Scientist: How can a small protein grip a surface where greasy side chains lie among charged ones? It has to bury the former without stranding the latter away from water. Our target is a nucleotidyltransferase family protein from Granulicella tundricola, and the design is an 86-residue minibinder.

Target: MRKAVRVLAEHGIPSLVVGGYAVQEHGYARFTSDVDIVVPDVAAAMERLSISGFRVNPGSSMTLTDRVSKVEIDLLPGDGAVGPGPLMLPLPAVVSEEPTIATLRTLIEIKLSSYLGSPVSRLRDLADVIELIKANDLDESFALHEAVAGKFIEVLRDMRAEGNRSK

Starting binder: DEDERKDYREFKKKFENLEIRFLIKLAKLGVDFGDEFYEFMKEFRKYAKDFFEDEKNSPNEKEKFEKFLKKLEKKFDEFIEKLKNR

This is the structural model for those sequences.
Amino acid sequence: MRKAVRVLAEHGIPSLVVGGYAVQEHGYARFTSDVDIVVPDVAAAMERLSISGFRVNPGSSMTLTDRVSKVEIDLLPGDGAVGPGPLMLPLPAVVSEEPTIATLRTLIEIKLSSYLGSPVSRLRDLADVIELIKANDLDESFALHEAVAGKFIEVLRDMRAEGNRSK
Amino acid sequence: DEDERKDYREFKKKFENLEIRFLIKLAKLGVDFGDEFYEFMKEFRKYAKDFFEDEKNSPNEKEKFEKFLKKLEKKFDEFIEKLKNR
């Protein structure tokens, strides 16, 4: 992951780390095999990484593998839609050799919007939100985009109700 | 008809609530959400989908749908017990 961010920074390409790595950084340690990085121009980032020690995965326009570590990198377009509502991936603006991690708010917004768009295939996104709520002791005062705030409140209420039954 | 659509939305909401409670129970146990869990959920959702799309299962037959939801909850509980005994 750090190698990919460094290569992007060397070419003036801003980046934002999301997905499983960002989940770990916000207090839910889980196994993740892929690194998800938001960039303004996926094609440009793919080109620069492909000549800097990464192999483009066969049949993919957005995924590469580090030739040494075998870590897979998934590139995501900034201002790309996430889910059925108006929520968009942030457009990265920070060029840094050190990884820029999505905020807890942004990460939860992205995951809830993704879940709402395809609940069957995106159940892991909801599971991550539950674990992030637990790890960060979140409550109803945690501000989120209106497109996902309702679902967030529903999840909080269910978590509180389940906790009472377990006692 | 409008009453039937309301009943269908109510059962779908109950199904989603059951799934969320299941995830919350697993989170409390500290069980890793591995491939076994996701394969179980894939099969579970197919089972539910097949039930809801079966022409013999009309949502205005509330007793039949409630009995099905109880079967689903039992399957979740059995999966949880299986994980506890590993």

Colleague: The structures and effects I describe are expectations from a prediction model, and real binding may differ. Each step makes substitutions in the parent sequence, the best binder so far, and is compared with it.

Scientist: Is the E16D, L23F, R45D variant a gain, a loss or neutral for binding?

Colleague: A predicted loss. Positions 16 and 23 lie in binder helix 1, and 45 in helix 2. Neither the start nor this variant docks convincingly, so contacts cannot explain it.

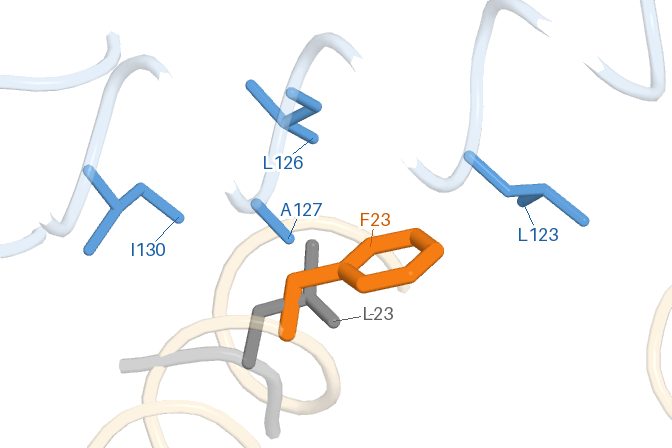
L23F beside target L123, L126, A127 and I130, with the old side chain gray, the new one orange and target residues blue. Only one of the repeated predictions is pictured each time, with dashes for its possible hydrogen bonds; some don't hold up in repeat predictions, and the text doesn't count them.

Scientist: How would L23F with F37S change the interaction?

Colleague: It would be expected to weaken it. Helix 1 of the binder gains an aromatic ring and helix 2 loses one, but there is still no reliable placement to interpret.

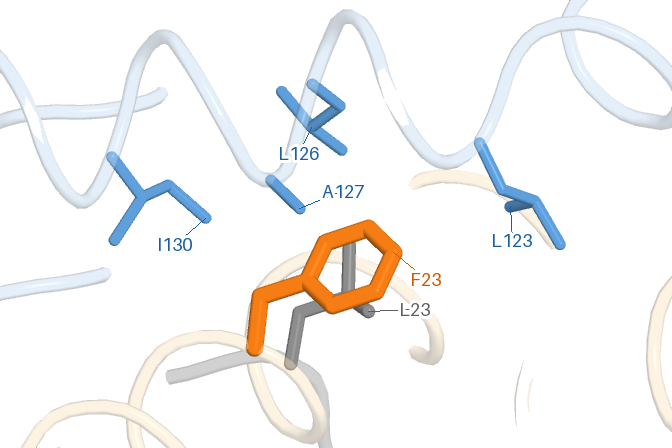
L23F with target L123, L126, A127 and I130.

Scientist: Do E19Q and K75E make the binder less effective?

Colleague: No, far more effective in the prediction, and this becomes the parent sequence. The binder now docks clearly. Its Q19, in helix 1, rests against target Y115 and L123 and hydrogen-bonds to target Y115 and the P119 backbone. An amide can donate a hydrogen bond to a backbone carbonyl, which glutamate cannot. That may explain the gain, though binder E75, without lasting contacts in helix 3, could contribute indirectly.

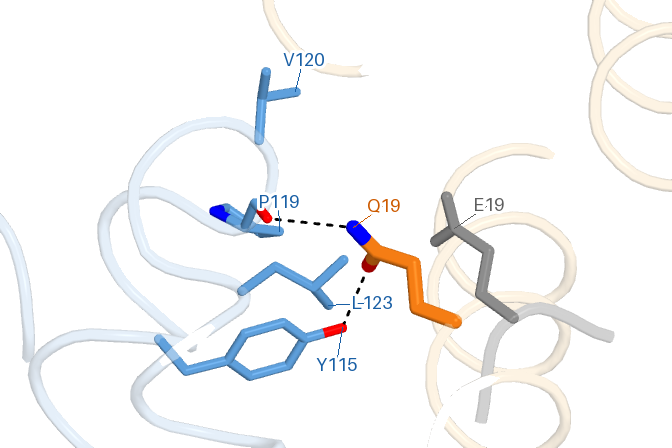
E19Q with target Y115, P119, V120 and L123.

Scientist: After I20A and F33I, does the binder attach better?

Colleague: No, it is modelled to attach far less well, with no dependable placement. Binder I20 lies against target E154, V155 and D158, which alanine may be too short to reach. Binder loop residue F33 has no stable contact, but could matter structurally.

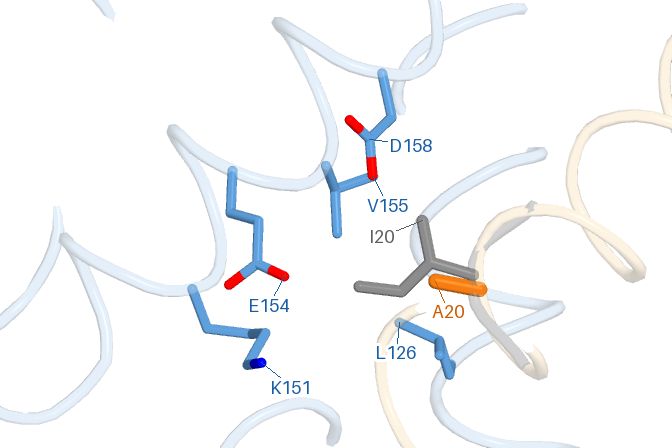
I20A laid onto the parent's pose, with target L126, K151, E154, V155 and D158.

Scientist: Is it true that the D3E, Y38F, N60G variant binds more poorly?

Colleague: Yes, by prediction. Binder F38 gains contact with target R124, while positions 3 and 60 stay uninvolved. However, binder Q19 loses target Y115 and binder F15 loses target V120, which may outweigh the addition.

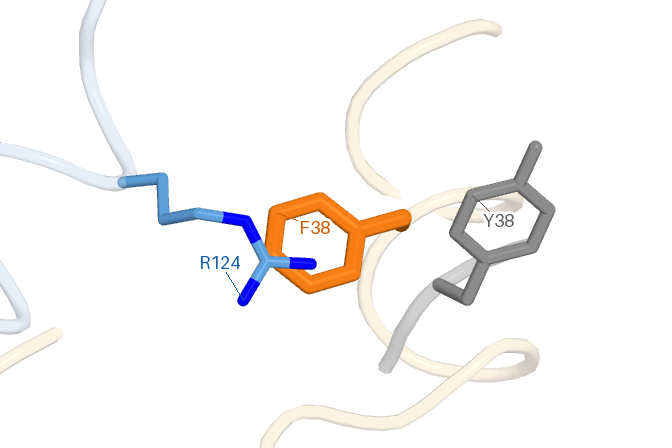
Y38F with target R124.

Scientist: Gain, loss or neutral for E16A, M41L and E63K?

Colleague: A predicted gain, and all three enter the parent sequence. Binder A16 gives up a salt bridge to target K151 and most contact with target Y115. In helix 2, binder L41 keeps methionine's contact with target L123 and adds R124, while binder F37 and R45 gain target A127 and S121, respectively. Binder K63 stays off the interface. Helix 2 may sit more snugly, but no single substitution can take the credit.

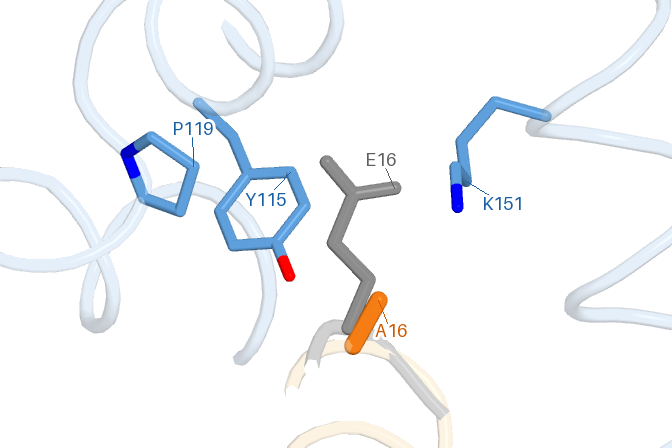
E16A with target Y115, P119 and K151.

Scientist: What would K12M and K13E do to the interaction?

Colleague: They would weaken it, the model suggests. Neither helix 1 position holds onto the target before or after, so contacts leave this unexplained.

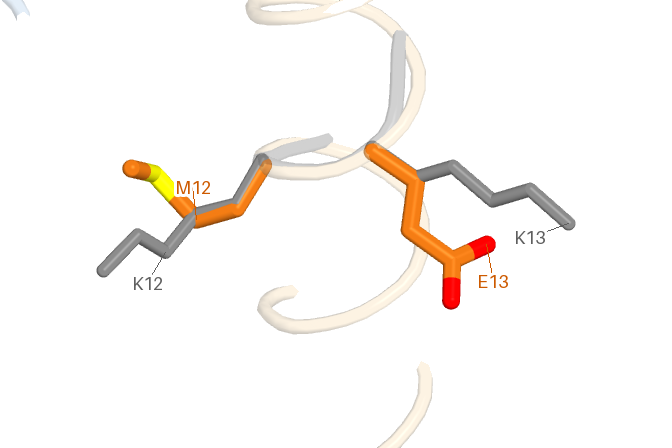
K12M and K13E, with no target residue near enough to draw.

Scientist: Do L23A, K25R and K28R render the binder less effective?

Colleague: Yes, far less in the prediction, and docking becomes uncertain. Binder L23 nestles among target L123, L126, A127 and I130, a hydrophobic patch that alanine probably underfills. Both binder lysines contact target E162, and K28 also hydrogen-bonds to target S166, so the arginines may share the blame.

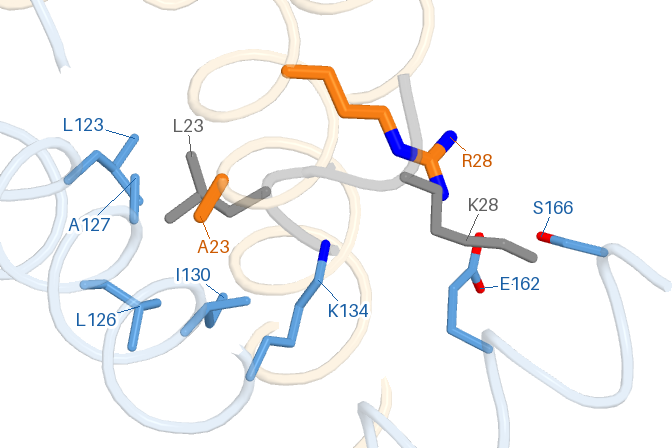
L23A and K28R with target L123, L126, A127, I130, K134, E162 and S166.

Scientist: Is attachment better after I20N, D32I and A48I?

Colleague: No, it is computed to be far poorer, with no trustworthy placement. Binder position 20 loses its hydrophobic side chain. In the parent, binder loop residue D32 meets target R30 and hydrogen-bonds to the target's F31 backbone, while binder A48 touches target V120. Isoleucine might forfeit that bond at 32 and crowd the interface at 48.

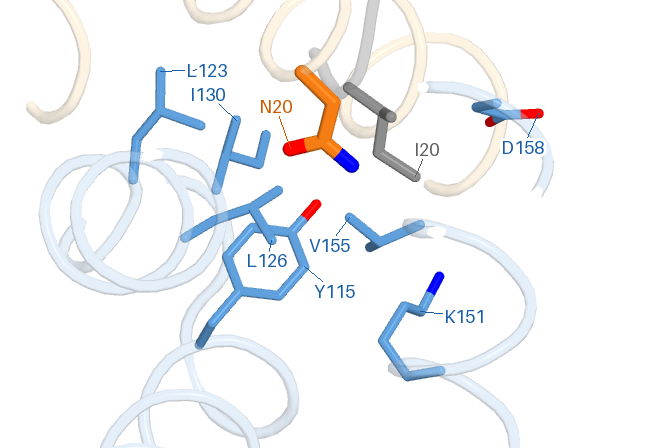
I20N laid onto the parent's pose, with target residues including L126, V155 and D158.

Scientist: Does the L23M, L41K variant bind more poorly than the parent sequence?

Colleague: Yes, predicted binding is weaker, and the binder shifts. Its M23 misses target I130, and its K41 leaves target L123 and only grazes R124. Lysine plausibly suits neither a greasy neighbor nor a positive one.

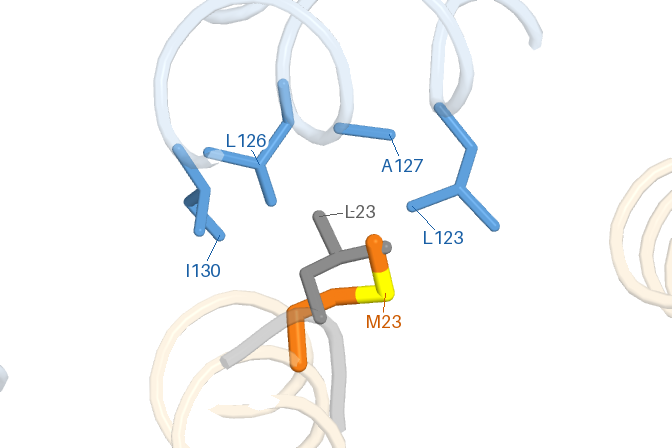
L23M with target L123, L126, A127 and I130.

Scientist: How do you label L23F with F37M?

Colleague: A large predicted loss, with no clear docking. Phenylalanine may be too bulky for the patch leucine occupies, and the binder also gives up the F37 ring that lies on target R124 and A127.

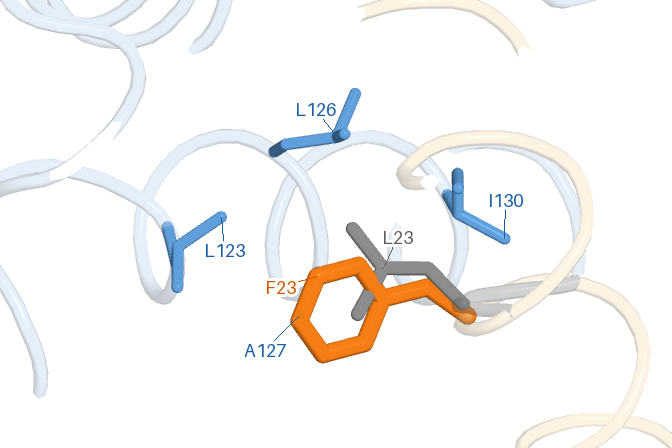
L23F beside target L123, L126, A127 and I130.

Scientist: How would I20H, L23I and K49L change the interaction?

Colleague: They would greatly weaken it, as modelled. The binder moves, and although its H20 hydrogen-bonds to target D158, its I23 misses target L126 and I130, and its Q19 loses both hydrogen bonds. Position 49 gives up only glancing contacts. Leucine's shape at 23 may matter as well as its greasiness.

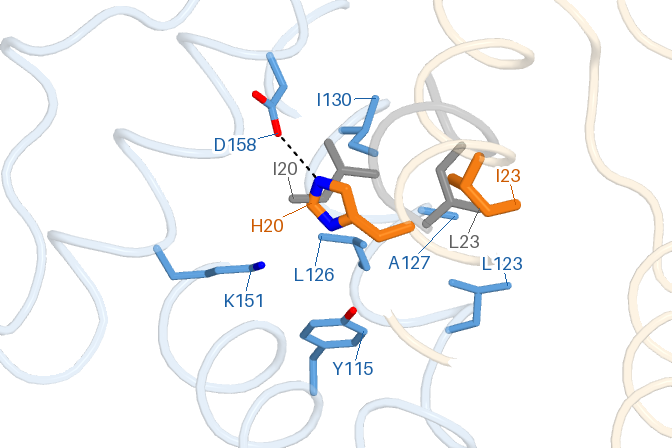
I20H and L23I with target residues including L123, L126, I130 and D158.

Scientist: Do A16L and R45G make the binder less effective?

Colleague: Yes, much less, by prediction. Binder L16 reaches target P119, but G45 loses target S121 and scarcely meets V120. Binder F37 and L41 both release target R124. Glycine may loosen helix 2, though its effect is not isolated.

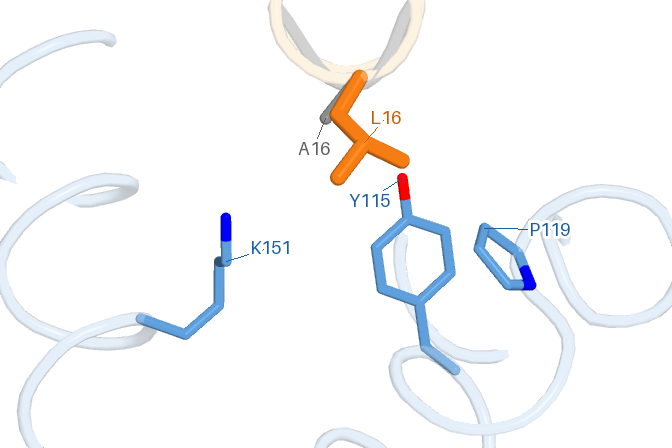
A16L with target Y115, P119 and K151.

Scientist: After K25L, R45Q and K49R, does it attach better?

Colleague: No, expected attachment is far weaker. Binder L25 loses target E162, binder Q45 keeps target V120 but loses S121, and binder R49 finds no stable partner. The binder shifts and forms new salt bridges, which apparently cannot offset these losses and the parting of its Q19 from target Y115.

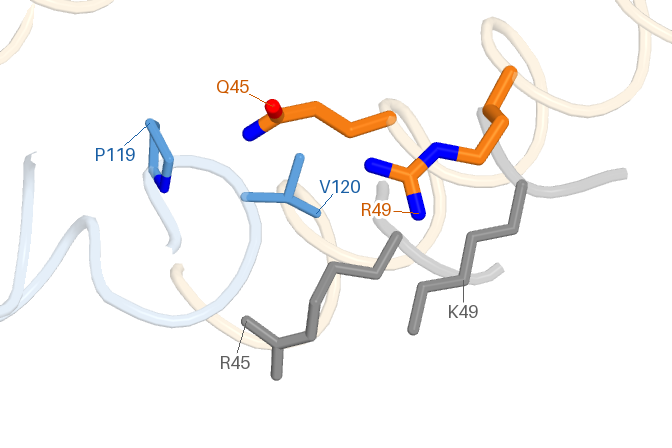
R45Q and K49R with target P119 and V120, the old binder laid onto the new pose.

Scientist: Is it true that Q19L, Y38R and R45L give poorer binding?

Colleague: Yes, far poorer in the model, with a shifted pose. Binder L19 still touches target L123 but cannot make glutamine's hydrogen bonds. Binder R38 brings positive charge near target R124, and binder L45 loses target S121. Each could contribute.

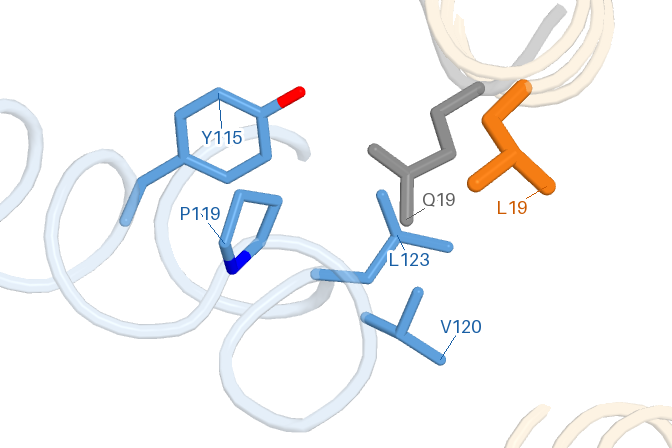
Q19L with target Y115, P119, V120 and L123.

Scientist: Gain, loss or neutral for G30E, L41W and F44I?

Colleague: A large computed loss, leaving the placement unresolved. Tryptophan may crowd target L123 and R124, while isoleucine replaces the binder ring covering target V120 and L123. Binder G30 only brushes target K134, but its loop may need glycine's flexibility.

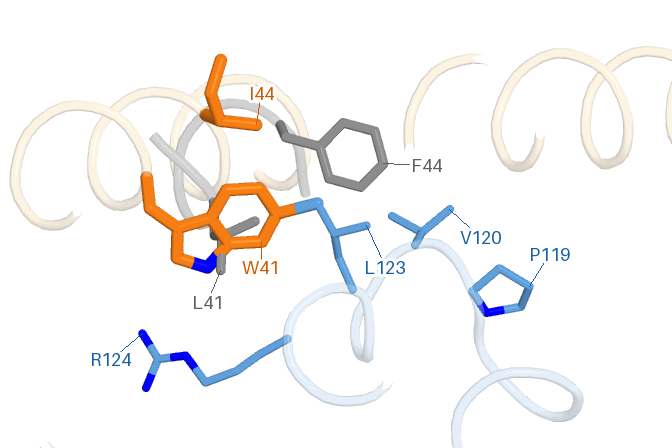
L41W and F44I with target P119, V120, L123 and R124.

Scientist: How would A16M, I20R and F52L affect the interaction?

Colleague: They likely wouldn't change it, by prediction, so the parent sequence stays. Binder M16 rests on target Y115. Binder R20 keeps isoleucine's contacts with target E154 and D158 and adds salt bridges to both. Its nearness to target K151, and binder L52's fainter contact with target V120, may cancel those gains.

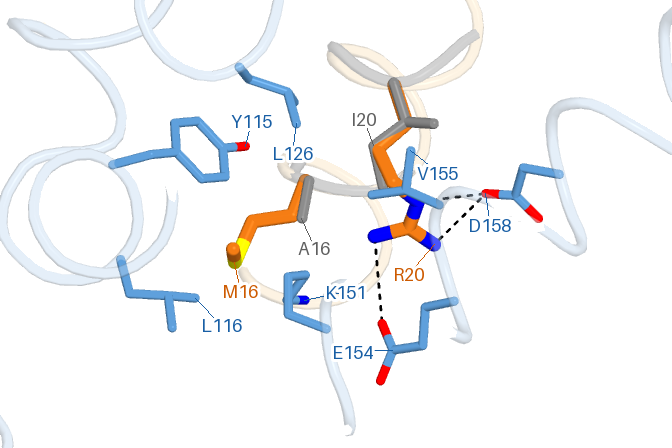
I20R and A16M with target residues including Y115, K151, E154 and D158.

Scientist: Do K28F, L41I and F52M render the binder less effective?

Colleague: Yes, far less, as predicted. Binder F28 trades hydrogen bonds for packing against target M159, E162 and G163. Binder I41 only skims target L123, and binder M52 leaves target V120. The new packing seemingly cannot repay these losses.

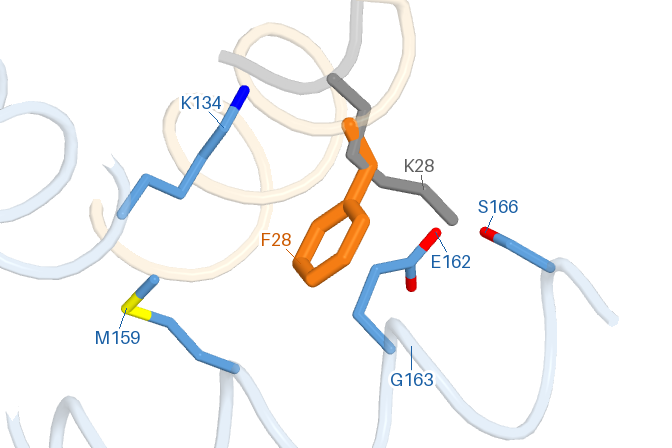
K28F with target K134, M159, E162, G163 and S166.

Scientist: Which design comes out best overall?

Colleague: The one carrying E16A, E19Q, M41L, E63K and K75E. Its predicted binding is far better than the start's, and its interface is confidently modelled.

Its sequence: DEDERKDYREFKKKFANLQIRFLIKLAKLGVDFGDEFYEFLKEFRKYAKDFFEDEKNSPNEKKKFEKFLKKLEKEFDEFIEKLKNR

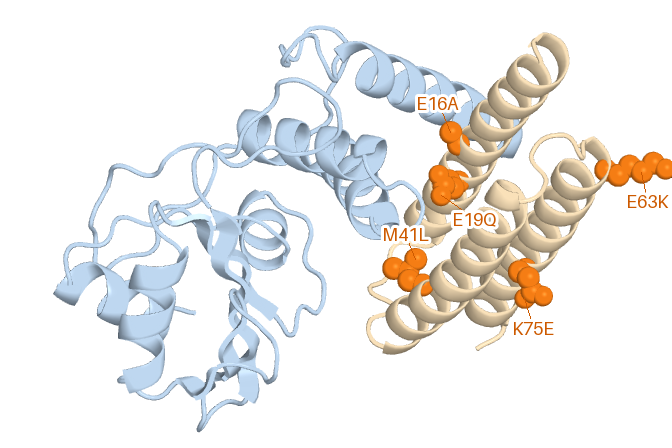
The whole final complex, with the target pale blue, the binder pale orange and side chains that differ from the start as orange spheres.

Scientist: What does this target want from a binder?

Colleague: The predictions favor fitted hydrophobic packing edged by hydrogen bonds. On binder helix 1, that means glutamine at 19 for target Y115 and the P119 backbone, leucine at 23 for the target patch from L123 to I130, and isoleucine at 24 alongside. Binder position 20 suits isoleucine, or possibly arginine, against target E154 and D158. Binder K28 and loop residue D32 add polar anchors.

On binder helix 2, they favor F37 and L41 against target R124, with F44, R45, a small A48 and F52 around target V120. They disfavor shrinking 20, reshaping 23, placing positive charge near target R124, and trading hydrogen bonds for grease. Because the substitutions come in groups, each single-position preference remains an inference.